Substitutions in a minibinder against a Burkholderiaceae DUF6966 protein

The starting design is an 87-residue minibinder that lays two helices and their connecting loop against a DUF6966 domain-containing protein from Burkholderiaceae. All structures and binding outcomes here are computed, not measured.

Target sequence: MASVKEICSVLIRMSGLLLFCDLEDWACVLIQFANRVEEGCPVVRAEILRLFGGMGSLNDLVLHKDGHVLNDENEVFDALRERLYELIRDQLTLDSENR

Starting design: MNLIRLIKILIKKFEKFLEKNPDLSEENYEELLEEFLEFLGKIAKKFIEEDEEGTEEEKQQLLEEVMEETRRRIGRMFRRRRRRRRR

A model of the two together, with the target as the first chain:
């Protein structure tokens, strides 16, 4: 079952990797989502889910530093991205049950 | 040394990022700091393995000193954020 703490943790970990791989704008976006999740913003889950769709989205990101792809960091980022999707999907399912 | 310069650049980047996100909670800040220190550790390990100057012991000691300085700088910044939020 998804929790606010776990969603925030995943967002923060992804943000850190993005920041240190020179994707600062994306890092700020994820920090803002983490803040809004903590505040209980009801629309934030749908907005996060939209990050996984479309060109130029979260799915298109590859982490590199100084022109080199960072294999280990990308493996971690990919796992976090998949986990975030699962957590958000599960949260939206719970919302449907409450409607 | 290239490692020291790189670490200082990364510390400055982290400091600027924290300034752009003043509403970051203490919990999220602590987790972000852990990710930053882990990232620095990985970078330093690679530099130590690739740099043939200095002994492994000297490189490790330098890393520890720089990372401790990093923690102190970021800690001061975070304490200033806490005072500002309380006021």
């Amino acid at each position: 079952m998804a929790s606010v703490k776990e969603i925030c943790s995943v967002l923060i970990r992804m943000s850190g990797l993005l920041l240190f791989c020179d994707l600062e704008d994306w890092a700020c976006v994820l920090i803002q989502f983490a803040n809004r999740v903590e505040e209980g913003c009801p629309v934030v889950r749908a907005e996060i889910l939209r990050l996984f769709g479309g060109m130029g989205s979260l799915n298109d990101l590859v982490l590199h530093k100084d022109g080199h792809v960072l294999n280990d960091e990308n493996e971690v980022f990919d796992a976090l991205r998949e986990r975030l999707y699962e957590l958000i999907r599960d949260q939206l399912t719970l919302d449907s049950e409450n409607r | 040394m290239n490692l020291i310069r790189l670490i200082k650049i990364l510390i400055k980047k982290f400091e600027k990022f924290l300034e752009k996100n003043p509403d970051l909670s203490e919990e999220n800040y602590e987790e972000l700091l852990e990710e930053f220190l882990e990232f620095l550790g990985k970078i330093a390990k690679k530099f130590i393995e690739e740099d043939e100057e200095g002994t492994e012991e000297e490189k490790q000691q330098l890393l520890e000193e720089v990372m401790e300085e990093t923690r102190r700088r970021i800690g001061r910044m975070f304490r200033r954020r806490r005072r500002r939020r309380r006021r």

In the binder's first helix, F17 rests on target L19, A27, C28 and I31, while K13 and K20 form salt bridges with target D22 and E24. The loop hydrogen-bonds to target N35 and E38. From the second helix, E31 and L32 cover target I12, E35 pairs with target R13, and F36 and F39 meet target F20. Substitutions always refer to the binder, and the starting design is the first running best.

1. D23N/E35T improves predicted binding and becomes the running best. In the loop, N23 gives up the aspartate's hydrogen bond to target N35. In the second helix, T35 loses the salt bridge to target R13 but packs against both R13 and G16. Binder L32 and F36 also reach target S15 and L19, so the shorter side chain may let the helix sit closer, although neither substitution is tested alone.

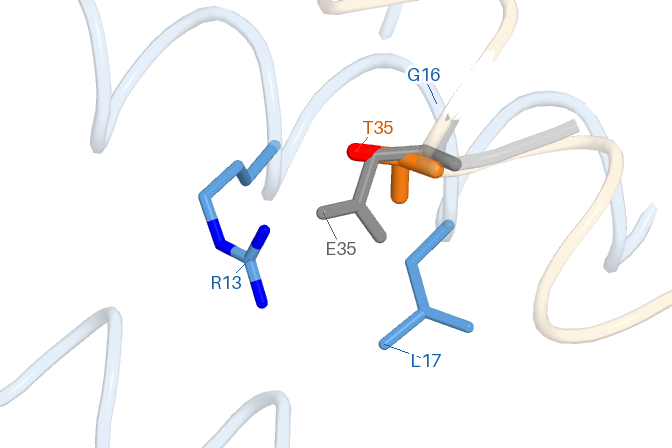
E35T beside target R13, G16 and L17, with the old side chain gray, the new one orange and target residues blue. Only one of the repeated predictions is pictured each time, with dashes for its possible hydrogen bonds; a bond that most other predictions lack is treated as absent in the text.

2. With F14E/E31K, the modelled interaction gets weaker. E14, in the first helix, only grazes target L19, which the phenylalanine covered. K31, in the second, loses the hydrogen bond to target S9 and the contact with R13. A charge beside leucine and a lysine near arginine are both plausible costs.

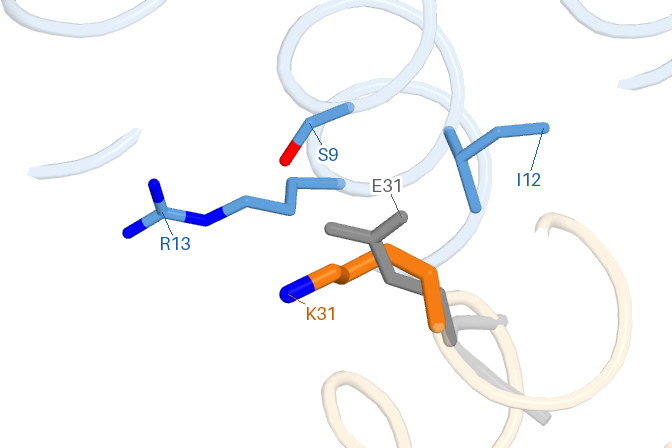
E31K with target S9, I12 and R13.

3. F17I/E38D leaves predicted binding about unchanged, so the running best stays. I17 still touches target L19 and C28 but no longer A27 or I31, suggesting that a smaller hydrophobic group can serve here. Binder position 38, in the second helix, goes from brushing target R13 to having no lasting contact.

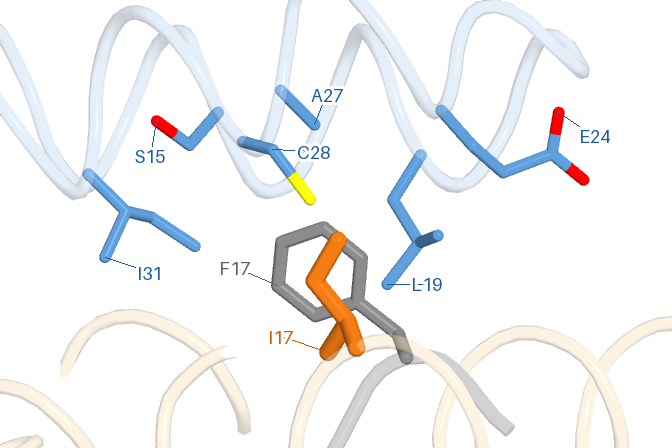
F17I among target S15, L19, E24, A27, C28 and I31.

4. K13R/F36M is predicted to be harmful. R13 in the binder's first helix keeps the salt bridge to target D22 but stops packing on L19. M36, in the second helix, loses the ring's contacts with target L19 and F20, and binder F39 also leaves F20. Thinner coverage of this hydrophobic patch is a likely cause.

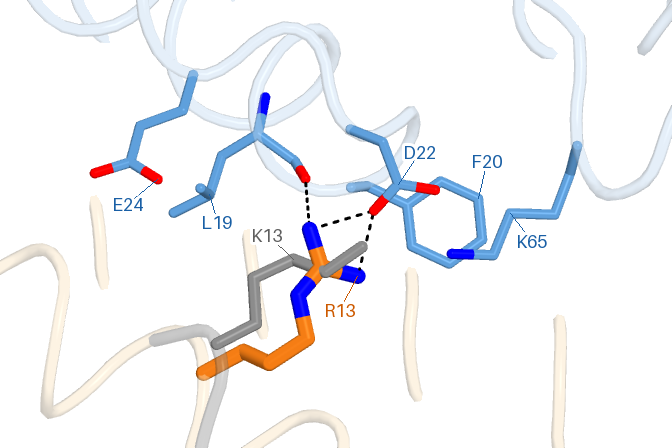
K13R near target L19, F20, D22, E24 and K65.

5. Predicted binding is reduced by L10Q/L40K. In the running best, L10 in the first helix packs on target F20, and L40 in the second lightly touches it. Neither replacement holds a steady contact, so two polar groups probably leave the ring less sheltered.

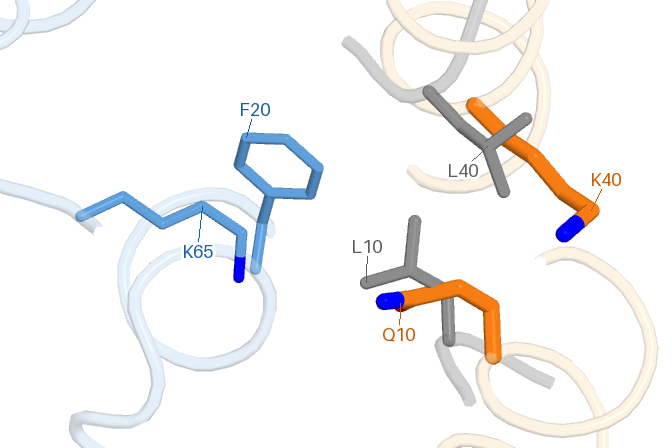
L10Q/L40K with target F20 and K65.

6. E31A/L40M is predicted to be harmless, and is not carried forward. A31 retains only the contact with target I12, losing the hydrogen bond to S9 and the packing on S9 and R13. M40 skims target F20 as leucine did. The glutamate's hydrogen bond therefore appears dispensable.

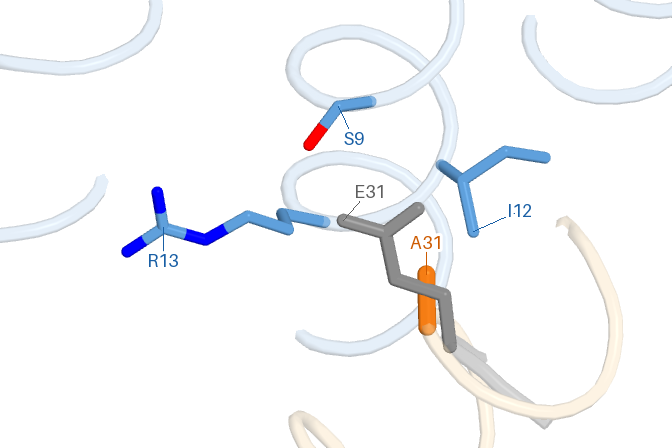
E31A with target S9, I12 and R13.

7. The modelled interaction weakens with F17L/L40R. L17 in the binder keeps target L19, A27 and I31 but loses C28, while R40 remains at the edge of target F20. Since isoleucine was tolerated at 17, and both candidates with a positive charge at 40 fare worse, the arginine is a reasonable suspect, though leucine's different shape may also matter.

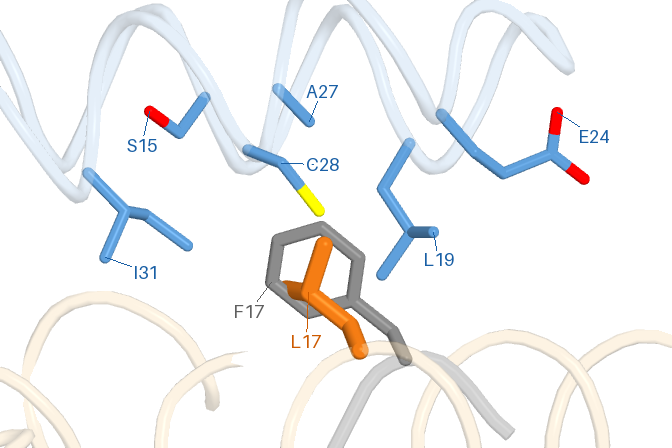
F17L among target S15, L19, E24, A27, C28 and I31.

8. F17H/N21Y/E27R sharply reduces predicted binding. H17 touches target L19 and E24 but abandons A27, C28 and I31. Y21 in the loop adds target C28 to its contact with I31. R27, in the second helix, removes a like-charge approach to target E38 and lies against K5, another positive residue. New salt bridges elsewhere do not compensate, perhaps because polar histidine suits the hydrophobic site poorly.

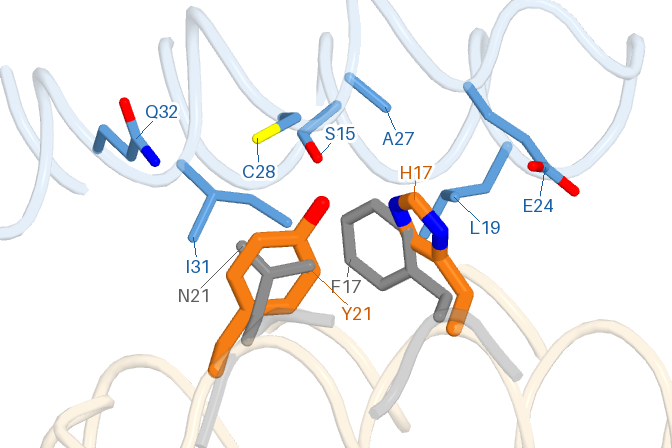
F17H/N21Y with target S15, L19, E24, A27, C28, I31 and Q32.

9. L10P/F14R/E31F is predicted to be very harmful. The complex has no reliable modelled arrangement, so new contacts cannot be read. The original residues touched target F20, L19 and the S9/I12/R13 surface, respectively. Proline may disrupt the first helix, and arginine puts a charge where a ring met L19, but these causes cannot be separated.

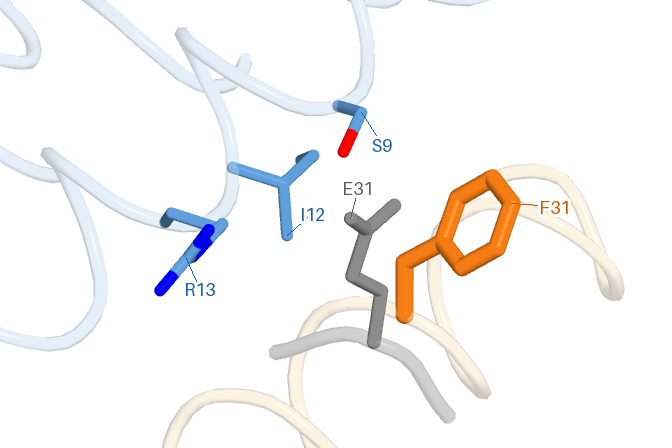
E31F with target S9, I12 and R13.

10. With L10D/Y29F/I43F, the modelled interaction gets stronger, and this candidate becomes the running best. D10 trades packing on target F20 for a salt bridge with K65, despite lying near the acidic D22. In the second helix, F43 extends the isoleucine's contact with target F20 to K65 and L70, while position 29 stays off the interface. Binder L40 now packs on F20 too. The charge pair and broader packing could each contribute.

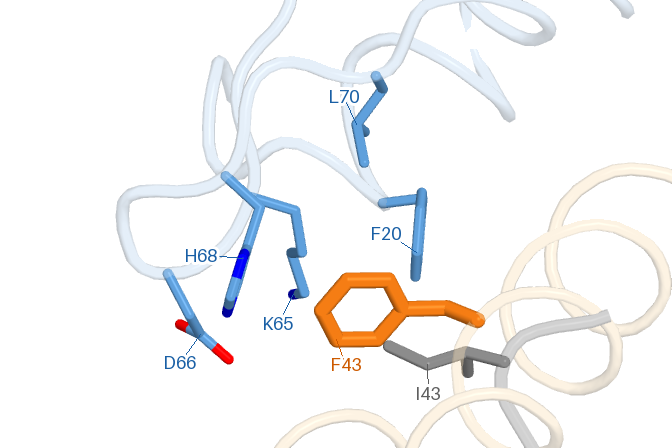
I43F with target F20, K65, D66, H68 and L70.

11. N21F/T35N is predicted to be harmful. F21 turns light loop contacts into packing on target C28, I31 and Q32, but binder L24 loses I31. At position 35, asparagine keeps target R13 and loses G16. Threonine may fit better over the shallow surface that glycine leaves, or the new ring may displace the loop.

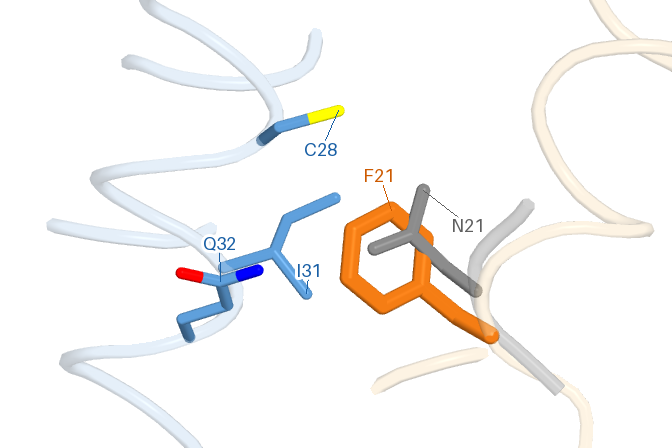
N21F with target C28, I31 and Q32.

12. Predicted binding is essentially unchanged by F14V/N23T, and the running best stands. V14 has only slight contact with target L19, and T23 is as distant a partner for target N35 as asparagine was. Full packing at 14 seems unnecessary, which hints that charge mattered more than lost bulk in the earlier variants there.

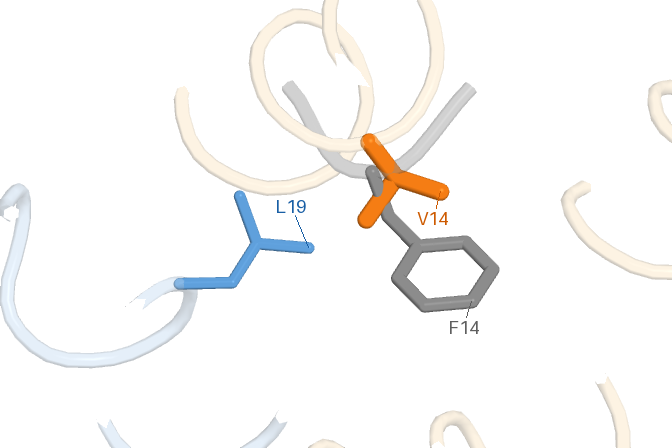
F14V beside target L19.

13. N28L/E31F/F39I, all in the second helix, is predicted to be harmless and is not kept. L28 exchanges a hydrogen bond to target E38 for packing on C8, A34 and E38, retaining I12. F31 covers target S9, I12 and R13 without the hydrogen bond. I39 keeps target L17 and F20 and gains G16, but loses E73 and V76. Gains and losses may offset one another.

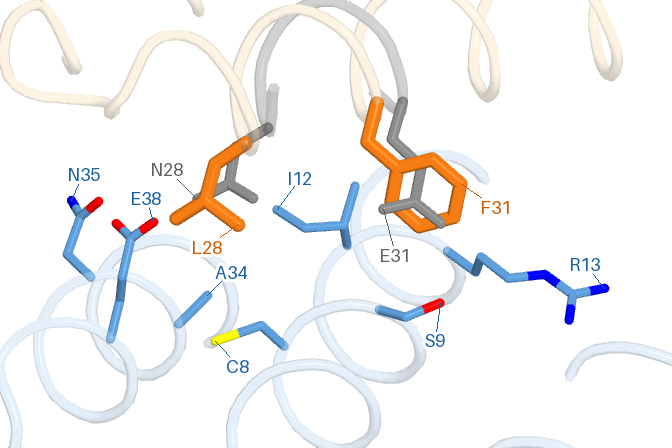
N28L/E31F with target C8, S9, I12, R13, A34, N35 and E38.

14. D10S/N23L/F43Y makes no clear difference to predicted binding, leaving the running best in place. S10 loses both the salt bridge to target K65 and the unfavorable proximity to D22. The backbone of L23 hydrogen-bonds to target N35. Y43 keeps target F20 and K65, and swaps the L70 contact for a hydrogen bond to D66. The aspartate's salt bridge thus looks replaceable in this combination.

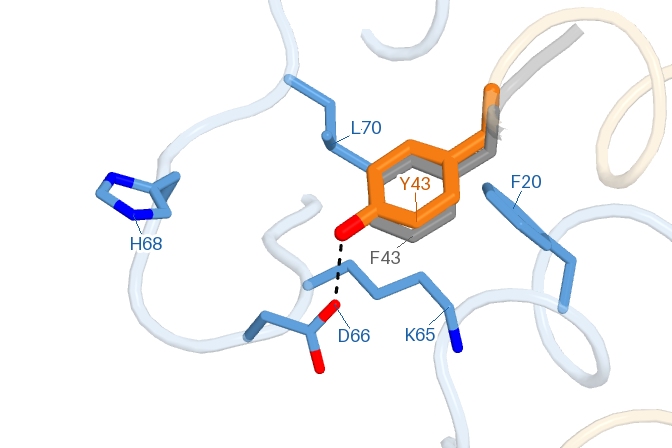
F43Y with target F20, K65, D66, H68 and L70.

15. F39E/F43M is predicted to be helpful and becomes the running best. E39 still packs on target L17, F20 and E73, but loses V76 and brings its charge near that of E73. M43 retains target F20 and K65 without L70. These contacts alone do not explain the gain. Changes elsewhere might: binder K42 pairs with target E73, T35 reaches L17, and S25 hydrogen-bonds to E38.

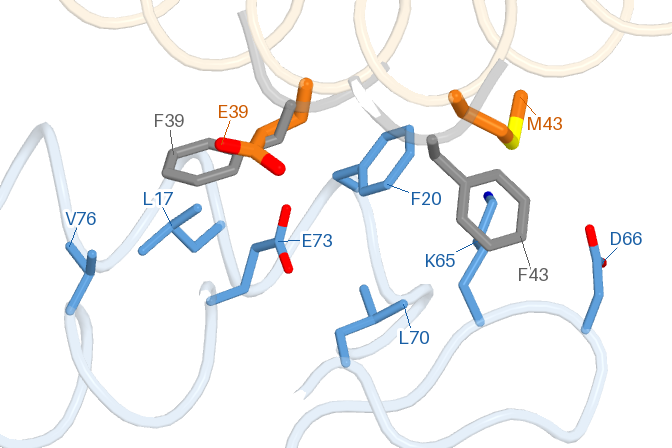
F39E/F43M with target L17, F20, K65, D66, L70, E73 and V76.

16. N28L/E31F/L32Y makes the modelled interaction much weaker. L28 packs as in candidate 13, and F31 touches target S9 and I12 but not R13. Y32, also in the second helix, adds target G16 and L19 to the leucine's contacts with I12, S15 and I31, and hydrogen-bonds to S15. However, binder T35 loses target L17 and F36 loses L19. The other two substitutions were tolerated in a different background, so the bulky tyrosine may be wedging the helix away.

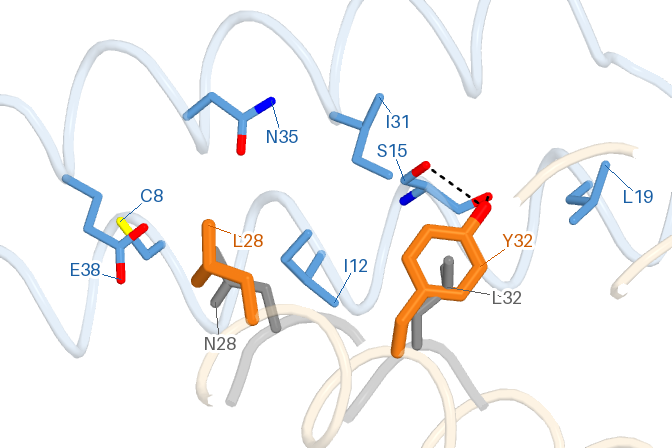
L32Y/N28L with target C8, I12, S15, L19, I31, N35 and E38.

The best design overall is candidate 15, which carries L10D/D23N/Y29F/E35T/F39E/I43M relative to the start. Its predicted binding is greatly improved, and its interface is modelled with confidence.

Final design: MNLIRLIKIDIKKFEKFLEKNPNLSEENFEELLETFLEELGKMAKKFIEEDEEGTEEEKQQLLEEVMEETRRRIGRMFRRRRRRRRR

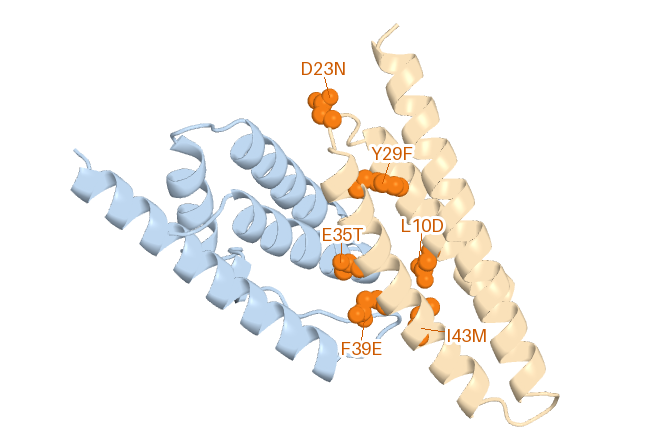
The final complex, with the target pale blue, the binder pale orange and side chains that differ from the start as orange spheres.

The predictions favor a binder that covers the target's I12, L19, F20 and I31 with hydrophobic side chains of suitable size. That means phenylalanine or isoleucine at binder position 17, leucine at 32, phenylalanine at 36, and uncharged, nonpolar residues at 14 and 40. The best design also places a compact threonine at 35 over target G16, with glutamate at 39 and methionine at 43 beside target F20. Around this core, binder D10, K13, K20 and K42 pair with target K65, D22, E24 and E73, although no single pair is shown to be essential. Positions 23 and 31 accept varied side chains.

The predictions argue against charge at 14, positive charge at 40, histidine at 17, methionine at 36, tyrosine at 32 and proline in the first helix. Each was tested alongside other substitutions, so these warnings are inferences. Extra contacts at one position do not ensure better predicted binding, particularly when neighboring residues lose theirs.